# Reshaping a nanobody against a Thelazia nuclear receptor

The target is a nuclear receptor domain-containing protein from Thelazia callipaeda, possibly just one domain of it: MVKKLCKICKRKATGRHYGVESCEACKCFFRRVAKSRVKYYCQNGGSCKIDLDKRSSCQACRFNLCIDAGMTFLRK

The starting binder is a nanobody: QVQLQESGGGLVQAGGSLRLSCAASERIARDYILGWFRQGPGKEREFAAAINWATGSTYYADSVKGRFTISRDNDKNTVYLQMNSLKPDDTAVYYCAAVSVLRIEDPDDPSQWDYWGQGTQVTVSS

Computed backbone of the complex, before any changes:
Amino acid sequence: MVKKLCKICKRKATGRHYGVESCEACKCFFRRVAKSRVKYYCQNGGSCKIDLDKRSSCQACRFNLCIDAGMTFLRK
Amino acid sequence: QVQLQESGGGLVQAGGSLRLSCAASERIARDYILGWFRQGPGKEREFAAAINWATGSTYYADSVKGRFTISRDNDKNTVYLQMNSLKPDDTAVYYCAAVSVLRIEDPDDPSQWDYWGQGTQVTVSS
Repeated sequence: MVKKLCKICKRKATGRHYGVESCEACKCFFRRVAKSRVKYYCQNGGSCKIDLDKRSSCQACRFNLCIDAGMTFLRK
Repeated sequence: QVQLQESGGGLVQAGGSLRLSCAASERIARDYILGWFRQGPGKEREFAAAINWATGSTYYADSVKGRFTISRDNDKNTVYLQMNSLKPDDTAVYYCAAVSVLRIEDPDDPSQWDYWGQGTQVTVSS
């Protein structure tokens, strides 16, 4: 079977979440950011690579990748 | 505070075209959707079109599909509405609006949009 990859972090996708083929971790991350309204700031120029297998966790860049991949709460 | 300023309204004959512009006073954040609503005489404000700022994805009301095109220019911090094949029924005040994708589920619902322009009149004569 061909396995689909998360558009944000490239781990195994579990389905479409908020309109984007993504993994559970990125699904939960996007929902948490929206619920908390916490703003994240990148301290390294805004182009951090996101690798959840490594503890490389620039949350601002991860959020921007979610947005750039098209995550929204729109029902259509 | 983000301020939205529409321009480009006016009088045009049926079958004609107009292009509306909406300039934002500050750089538009990546997570925003911008759109256009319109309010005809004696009618409620209704959704016309929207564009996701980050992705460029577009959404249209059925009444304008194929005739109107929404677009954006990131460098000019501006959204456009190209209106072709105009009909008298398109006569309305057109409003630019904006909201974060984190706060909106139904673009048709004007109460979900946070920022609004002052409006520009479009009049289509027969």

The site combines helical target residues, including Phe30, Ala34, Lys35, Phe63, Ile67 and Asp68, with a loop running from Gly70 to Lys76. Initially the nanobody's CDR1 meets the helical part, its CDR3 spans both parts, and all three CDR loops touch target Leu74.

Every structure here is computed, as is every verdict on whether binding rises, falls or holds. Numbering is sequential along each chain, without an antibody scheme, and residues are the nanobody's unless marked as the target's. Each candidate is built on the working design, the best so far.

## Ala54 to Val, Thr55 to Lys

With Ala54 to Val and Thr55 to Lys, the candidate is predicted to be a badly compromised binder. In CDR2, Ala54 rests on target Ile67 and Thr55 grazes the same area. Larger side chains may crowd it, but no reliable pose emerges to check.

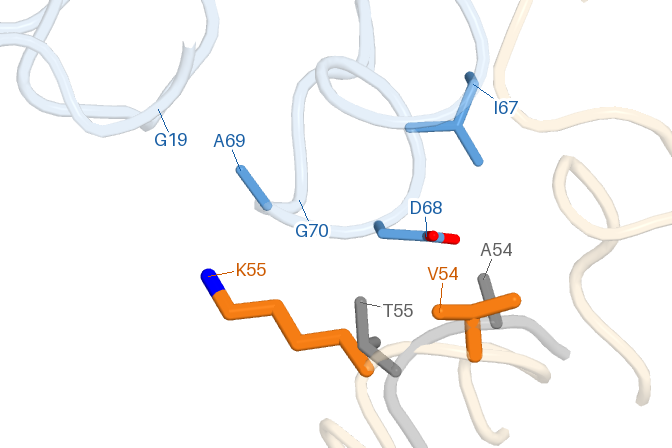
Ala54 to Val and Thr55 to Lys near target Ile67 and Asp68, with old side chains gray, new ones orange and target residues blue. The close-ups each come from a single predicted structure, whose polar contacts are dashed; the text follows the consensus of the predictions, so the two can differ.

## Arg103 to Trp, Pro107 to Ile

The modelled complex bearing these CDR3 replacements is likely about as tight as the working design's, so neither is kept. Trp103 turns a like-charge encounter with target Arg37 into packing, and Ile107 touches target Leu74 as proline did. Glu105 loses contact with target Phe73, perhaps offsetting any gain.

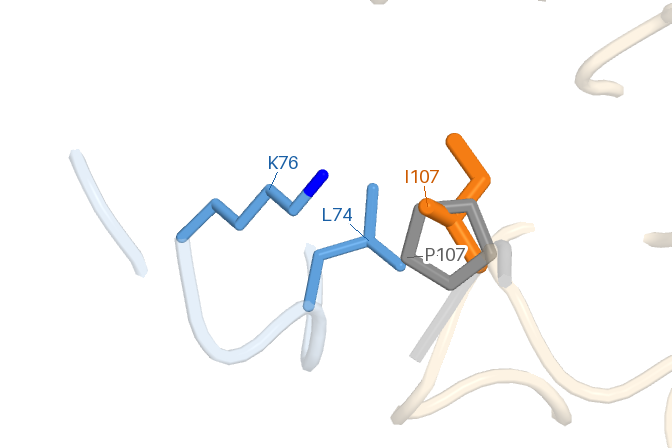
Pro107 to Ile beside target Leu74 and Lys76.

## Arg30 to His, Leu102 to Phe, Glu105 to Trp

These three replacements make the nanobody far inferior in predicted binding, with no dependable pose. They remove two salt bridges, from Arg30 to target Asp68 and from Glu105 to target Arg75. They also enlarge Leu102, which sits against target Phe30, Ala34 and Phe63.

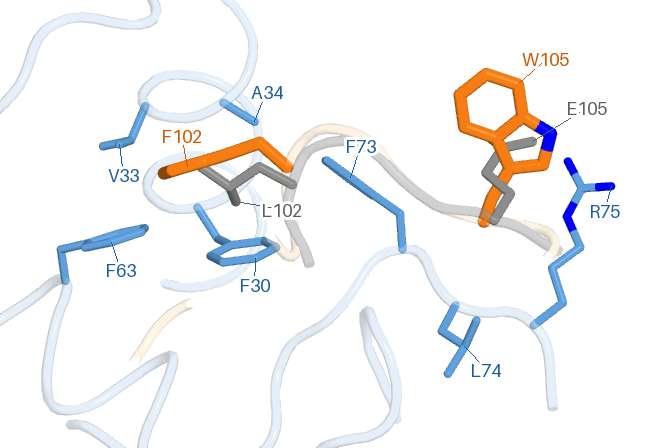
Leu102 to Phe and Glu105 to Trp near target Phe30, Phe63 and Arg75.

## Leu102 to Trp, Glu105 to Leu

Leu102 to Trp with Glu105 to Leu greatly destabilizes the computed complex, leaving its pose uncertain. Arg30 is intact this time, so the CDR3 changes suffice, possibly through bulk at 102, lost charge at 105, or both.

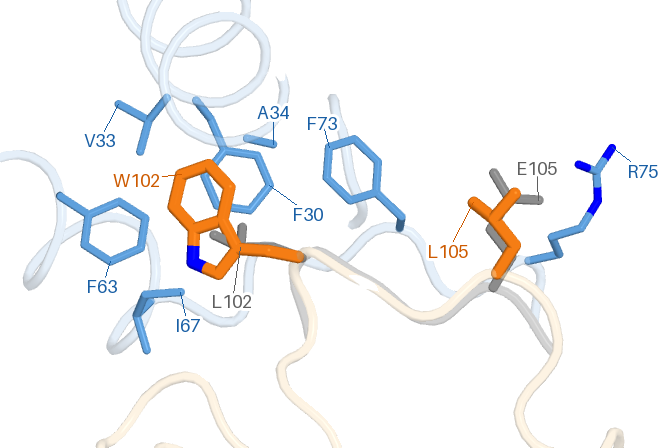
Leu102 to Trp and Glu105 to Leu, laid onto the earlier pose near target Phe30, Phe63 and Arg75.

## Ile33 to His, Leu102 to Gly

The predicted effect of Ile33 to His and Leu102 to Gly is an improvement, and this becomes the working design. In CDR1, His33 keeps the contact with target Leu74. Gly102 gives up leucine's packing but makes a backbone hydrogen bond to target Lys35, while Val101 gains target Phe30 and Ile67. Shedding a side chain may let CDR3 settle closer.

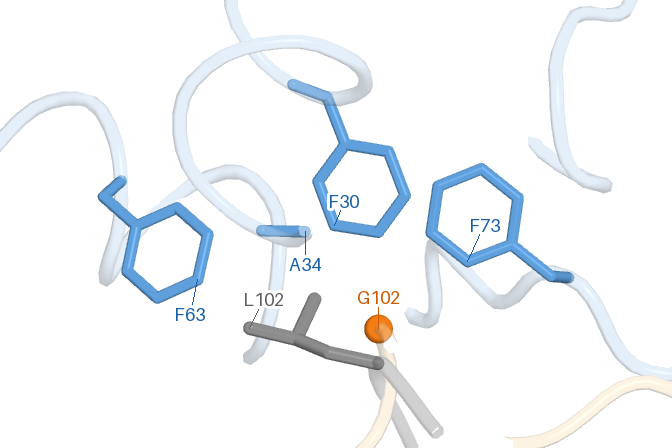
Leu102 to Gly beside target Phe30, Ala34 and Phe63.

## Arg30 to Leu, Val101 to Ala, Gly102 to Phe

On this prediction, the trio would make binding much weaker, and no convincing pose appears. Leucine cannot form a salt bridge with target Asp68, alanine offers less surface to target Phe30, and phenylalanine restores bulk at 102. Any could be responsible.

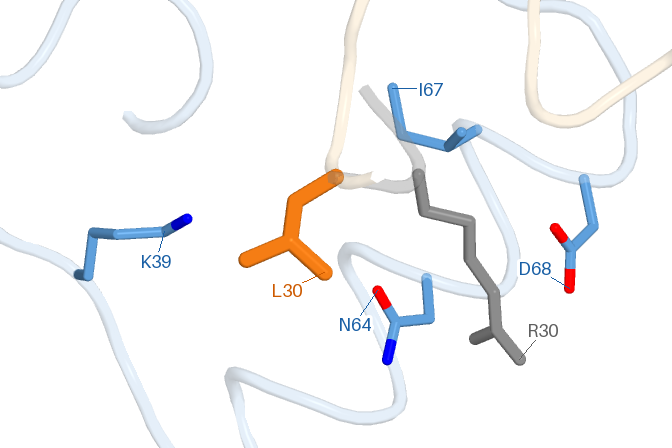
Arg30 to Leu, laid onto the earlier pose near target Asn64, Ile67 and Asp68.

## Asp31 to His, Thr55 to Val, Ile104 to Thr

This candidate behaves in the model as a severely weakened binder without a settled pose. Asp31 had lain against target Phe63 and Ile67, Ile104 against target Leu74, and Thr55 at the margin. A smaller, polar residue at 104 plausibly covers that leucine less well.

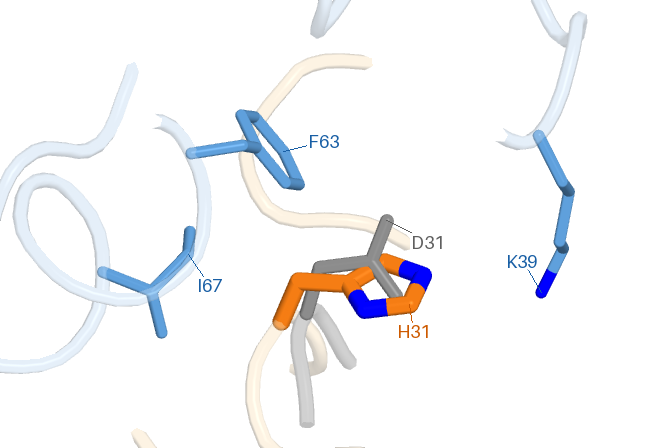
Asp31 to His near target Lys39, Phe63 and Ile67.

## His33 to Val, Asn52 to Thr, Ser57 to Gln

The predicted complex with these replacements is likely tighter, and all three join the working design. Val33 still meets target Leu74, a natural partner for a small hydrophobic side chain. In CDR2, Thr52 now brushes target Thr72 and Leu74, while Gln57 makes no lasting contact. Thr55 gains target Asp68 and Glu105 regains target Phe73, though Val101 leaves target Ile67. The credit cannot be divided.

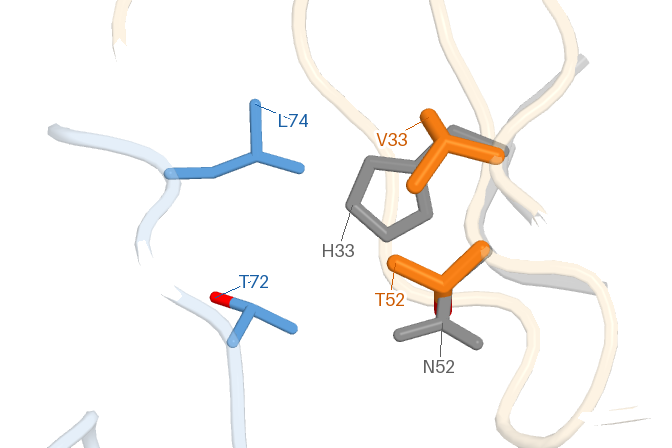
His33 to Val and Asn52 to Thr beside target Thr72 and Leu74.

## Gly102 to Leu, Glu105 to Ser

Gly102 to Leu with Glu105 to Ser leaves expected binding far inferior to the working design's. Leu102 recovers its old hydrophobic contacts but loses the hydrogen bond to target Lys35. Ser105 keeps the backbone hydrogen bond to target Arg75 without the salt bridge. The restored packing apparently cannot compensate.

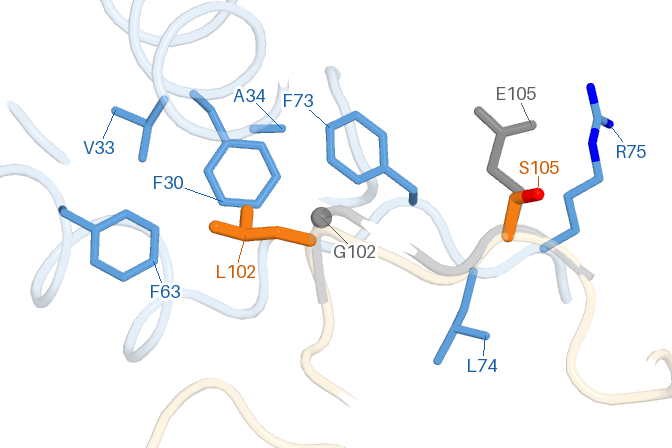
Gly102 to Leu and Glu105 to Ser near target Phe30, Phe63 and Arg75.

## Ala54 to Tyr, Tyr59 to His

Ala54 to Tyr and Tyr59 to His sharply destabilize the modelled complex. Tyr54 presses on target Ile67 and Asp68, which alanine only skimmed, and His59 still reaches target Leu74. The contacts do not explain the drop.

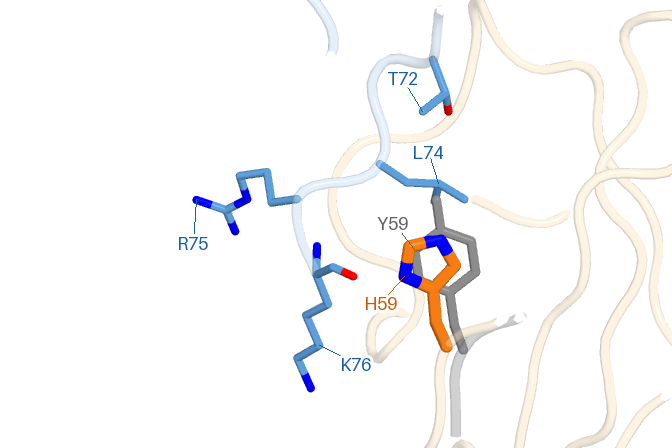
Tyr59 to His near target Thr72, Leu74 and Arg75.

## Tyr59 to Arg, Ile104 to Asp

The computed effect of this pair is a large reduction in binding. Arg59 stays on target Leu74, but Asp104 leaves it and only grazes target Phe73. Ala50 and Thr52 pick up that leucine, while Gly102 loses its hydrogen bond. Charged groups probably suit this hydrophobic spot poorly.

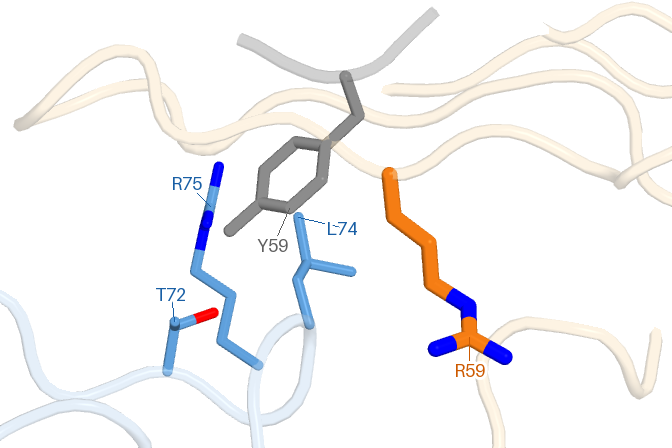
Tyr59 to Arg near target Thr72, Leu74 and Arg75.

## Val33 to Ile, Tyr59 to Leu

Val33 to Ile with Tyr59 to Leu is predicted to weaken binding. Ile33 maintains contact with target Leu74, but Leu59 loses it and merely brushes target Arg75 and Lys76. Tyrosine's broad ring may be the better cover.

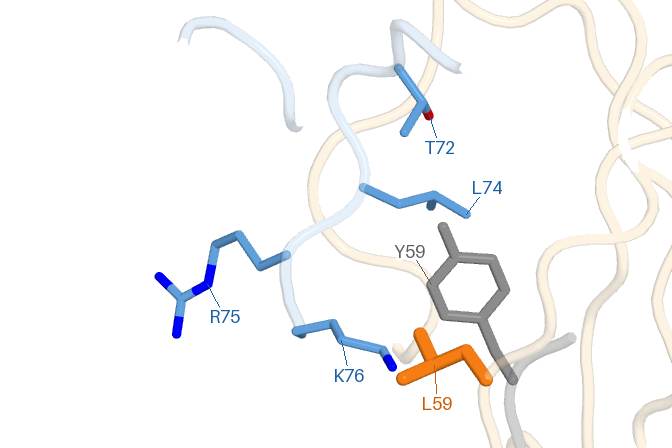
Tyr59 to Leu near target Leu74, Arg75 and Lys76.

## Asp31 to Tyr, Thr55 to Asp

This candidate is modelled as a much poorer binder. Tyr31 keeps aspartate's partners, target Phe63 and Ile67. Asp55 shifts from target Asp68 to Gly70, perhaps through charge repulsion. Gln57 gains a hydrogen bond to that glycine's backbone, but Gly102 loses its bond to target Lys35.

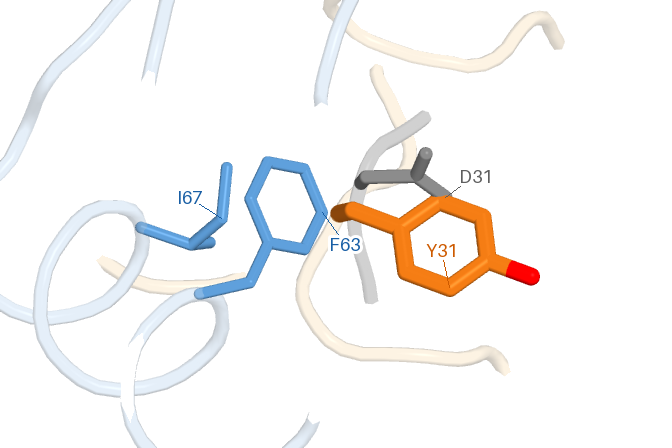
Asp31 to Tyr against target Phe63 and Ile67.

## Gly102 to Leu, Glu105 to Ile

With Gly102 to Leu and Glu105 to Ile, the computed complex is likely far looser. Leu102 again trades its hydrogen bond for packing. Ile105 lies against target Arg75 and keeps the backbone bond, but loses the salt bridge and target Phe73. Since Leu102 accompanies both serine and isoleucine, the cost at 105 remains unclear.

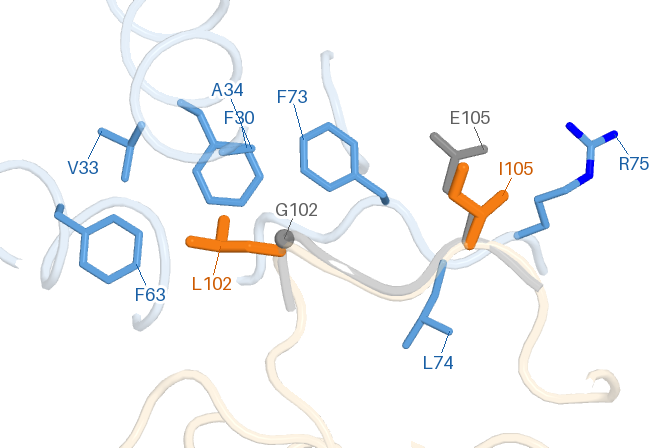
Gly102 to Leu and Glu105 to Ile near target Phe30, Phe63 and Arg75.

## Arg30 to Tyr, Glu105 to Tyr

Two tyrosines make the nanobody far inferior in predicted binding. Tyr30 hydrogen-bonds to target Asp68 and Tyr105 keeps the backbone bond to target Arg75, but both salt bridges vanish, along with Gly102's hydrogen bond. Neutral rings seem poor substitutes for paired charges.

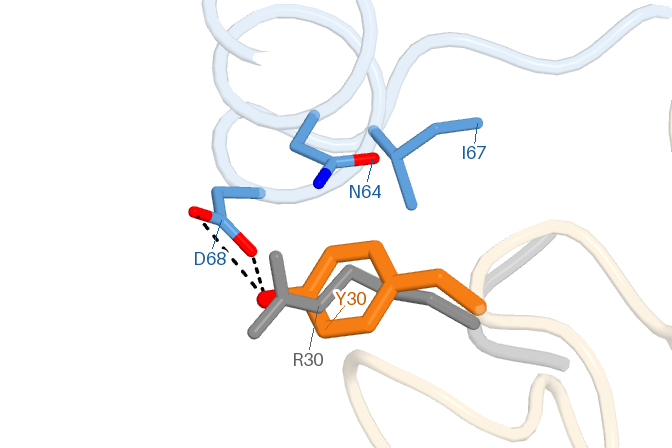
Arg30 to Tyr near target Asn64, Ile67 and Asp68.

## Thr55 to Asp, Gly102 to Ala

Thr55 to Asp with Gly102 to Ala strongly destabilizes the predicted complex. Ala102 retains the bond to target Lys35 and adds contact with target Ala34. Asp55 again moves off target Asp68, making it the likelier culprit, though alanine is not cleared.

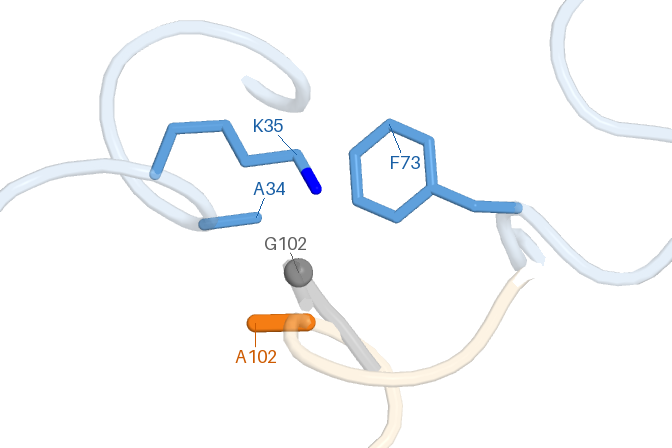
Gly102 to Ala near target Ala34, Lys35 and Phe73.

## Arg30 to Asn, Val33 to Met

The expected effect of these replacements is a steep reduction in binding. Asn30 hydrogen-bonds to target Asp68 but lacks arginine's salt bridge and its packing on target Asn64 and Ile67. Met33 stays on target Leu74, yet Gly102, Glu105 and Pro107 all lose contacts, suggesting that CDR3 shifts.

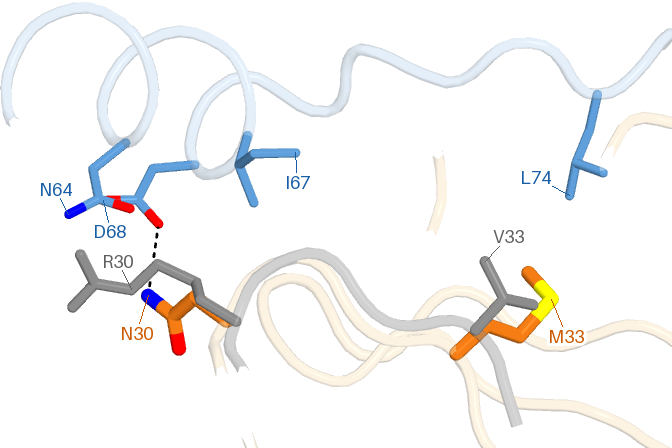
Arg30 to Asn and Val33 to Met near target Asp68 and Leu74.

## Leu34 to Met, Asp108 to Arg

On this prediction, Leu34 to Met and Asp108 to Arg would make binding stronger, and both are kept. Position 34 has no steady target contact either way. Asp108 had already lost its starting salt bridge to target Lys76, which Arg108 only grazes. Asp106 gains a salt bridge to target Arg75, while Glu105 leaves target Phe73, so the benefit may be indirect.

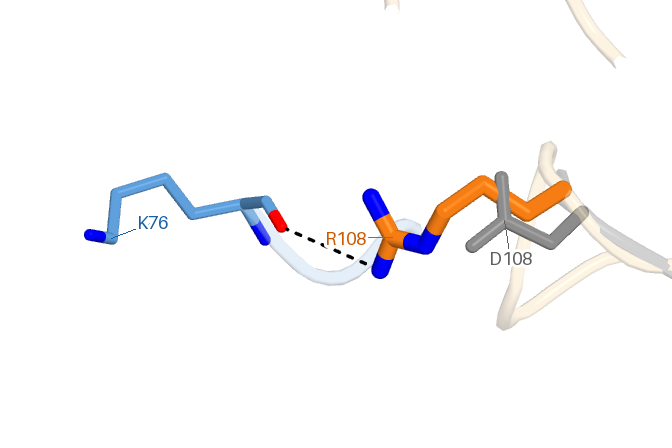
Asp108 to Arg beside target Lys76.

## What this target wants

The last candidate is the best overall, predicted to bind far better than the start, with moderate confidence in its interface. It carries Val33, Met34, Thr52, Gln57, Gly102 and Arg108.

Its sequence is: QVQLQESGGGLVQAGGSLRLSCAASERIARDYVMGWFRQGPGKEREFAAAITWATGQTYYADSVKGRFTISRDNDKNTVYLQMNSLKPDDTAVYYCAAVSVGRIEDPRDPSQWDYWGQGTQVTVSS

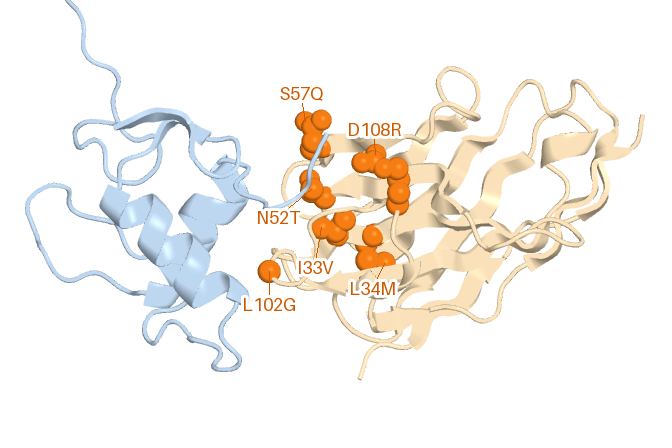
The final complex, with the target pale blue, the nanobody pale orange and side chains that differ from the start as orange spheres.

Because replacements always came in groups, individual preferences are inferences. The predictions favor uncharged, largely hydrophobic cover for target Leu74, supplied by Val33, Tyr59, Ile104 and Pro107. On the helical side, they favor keeping Asp31 against target Phe63 and Ile67, Val101 against target Phe30, and glycine at 102, whose backbone bonds to target Lys35.

They also favor Arg30 opposite target Asp68 and an acidic residue opposite target Arg75. In the final model Asp106 supplies that charge, while Glu105 holds the backbone hydrogen bond. They argue against bulk at 54 or 102, aspartate at 55, charge at 104, and replacing Arg30, Tyr59 or Glu105, even when the newcomer keeps touching the target.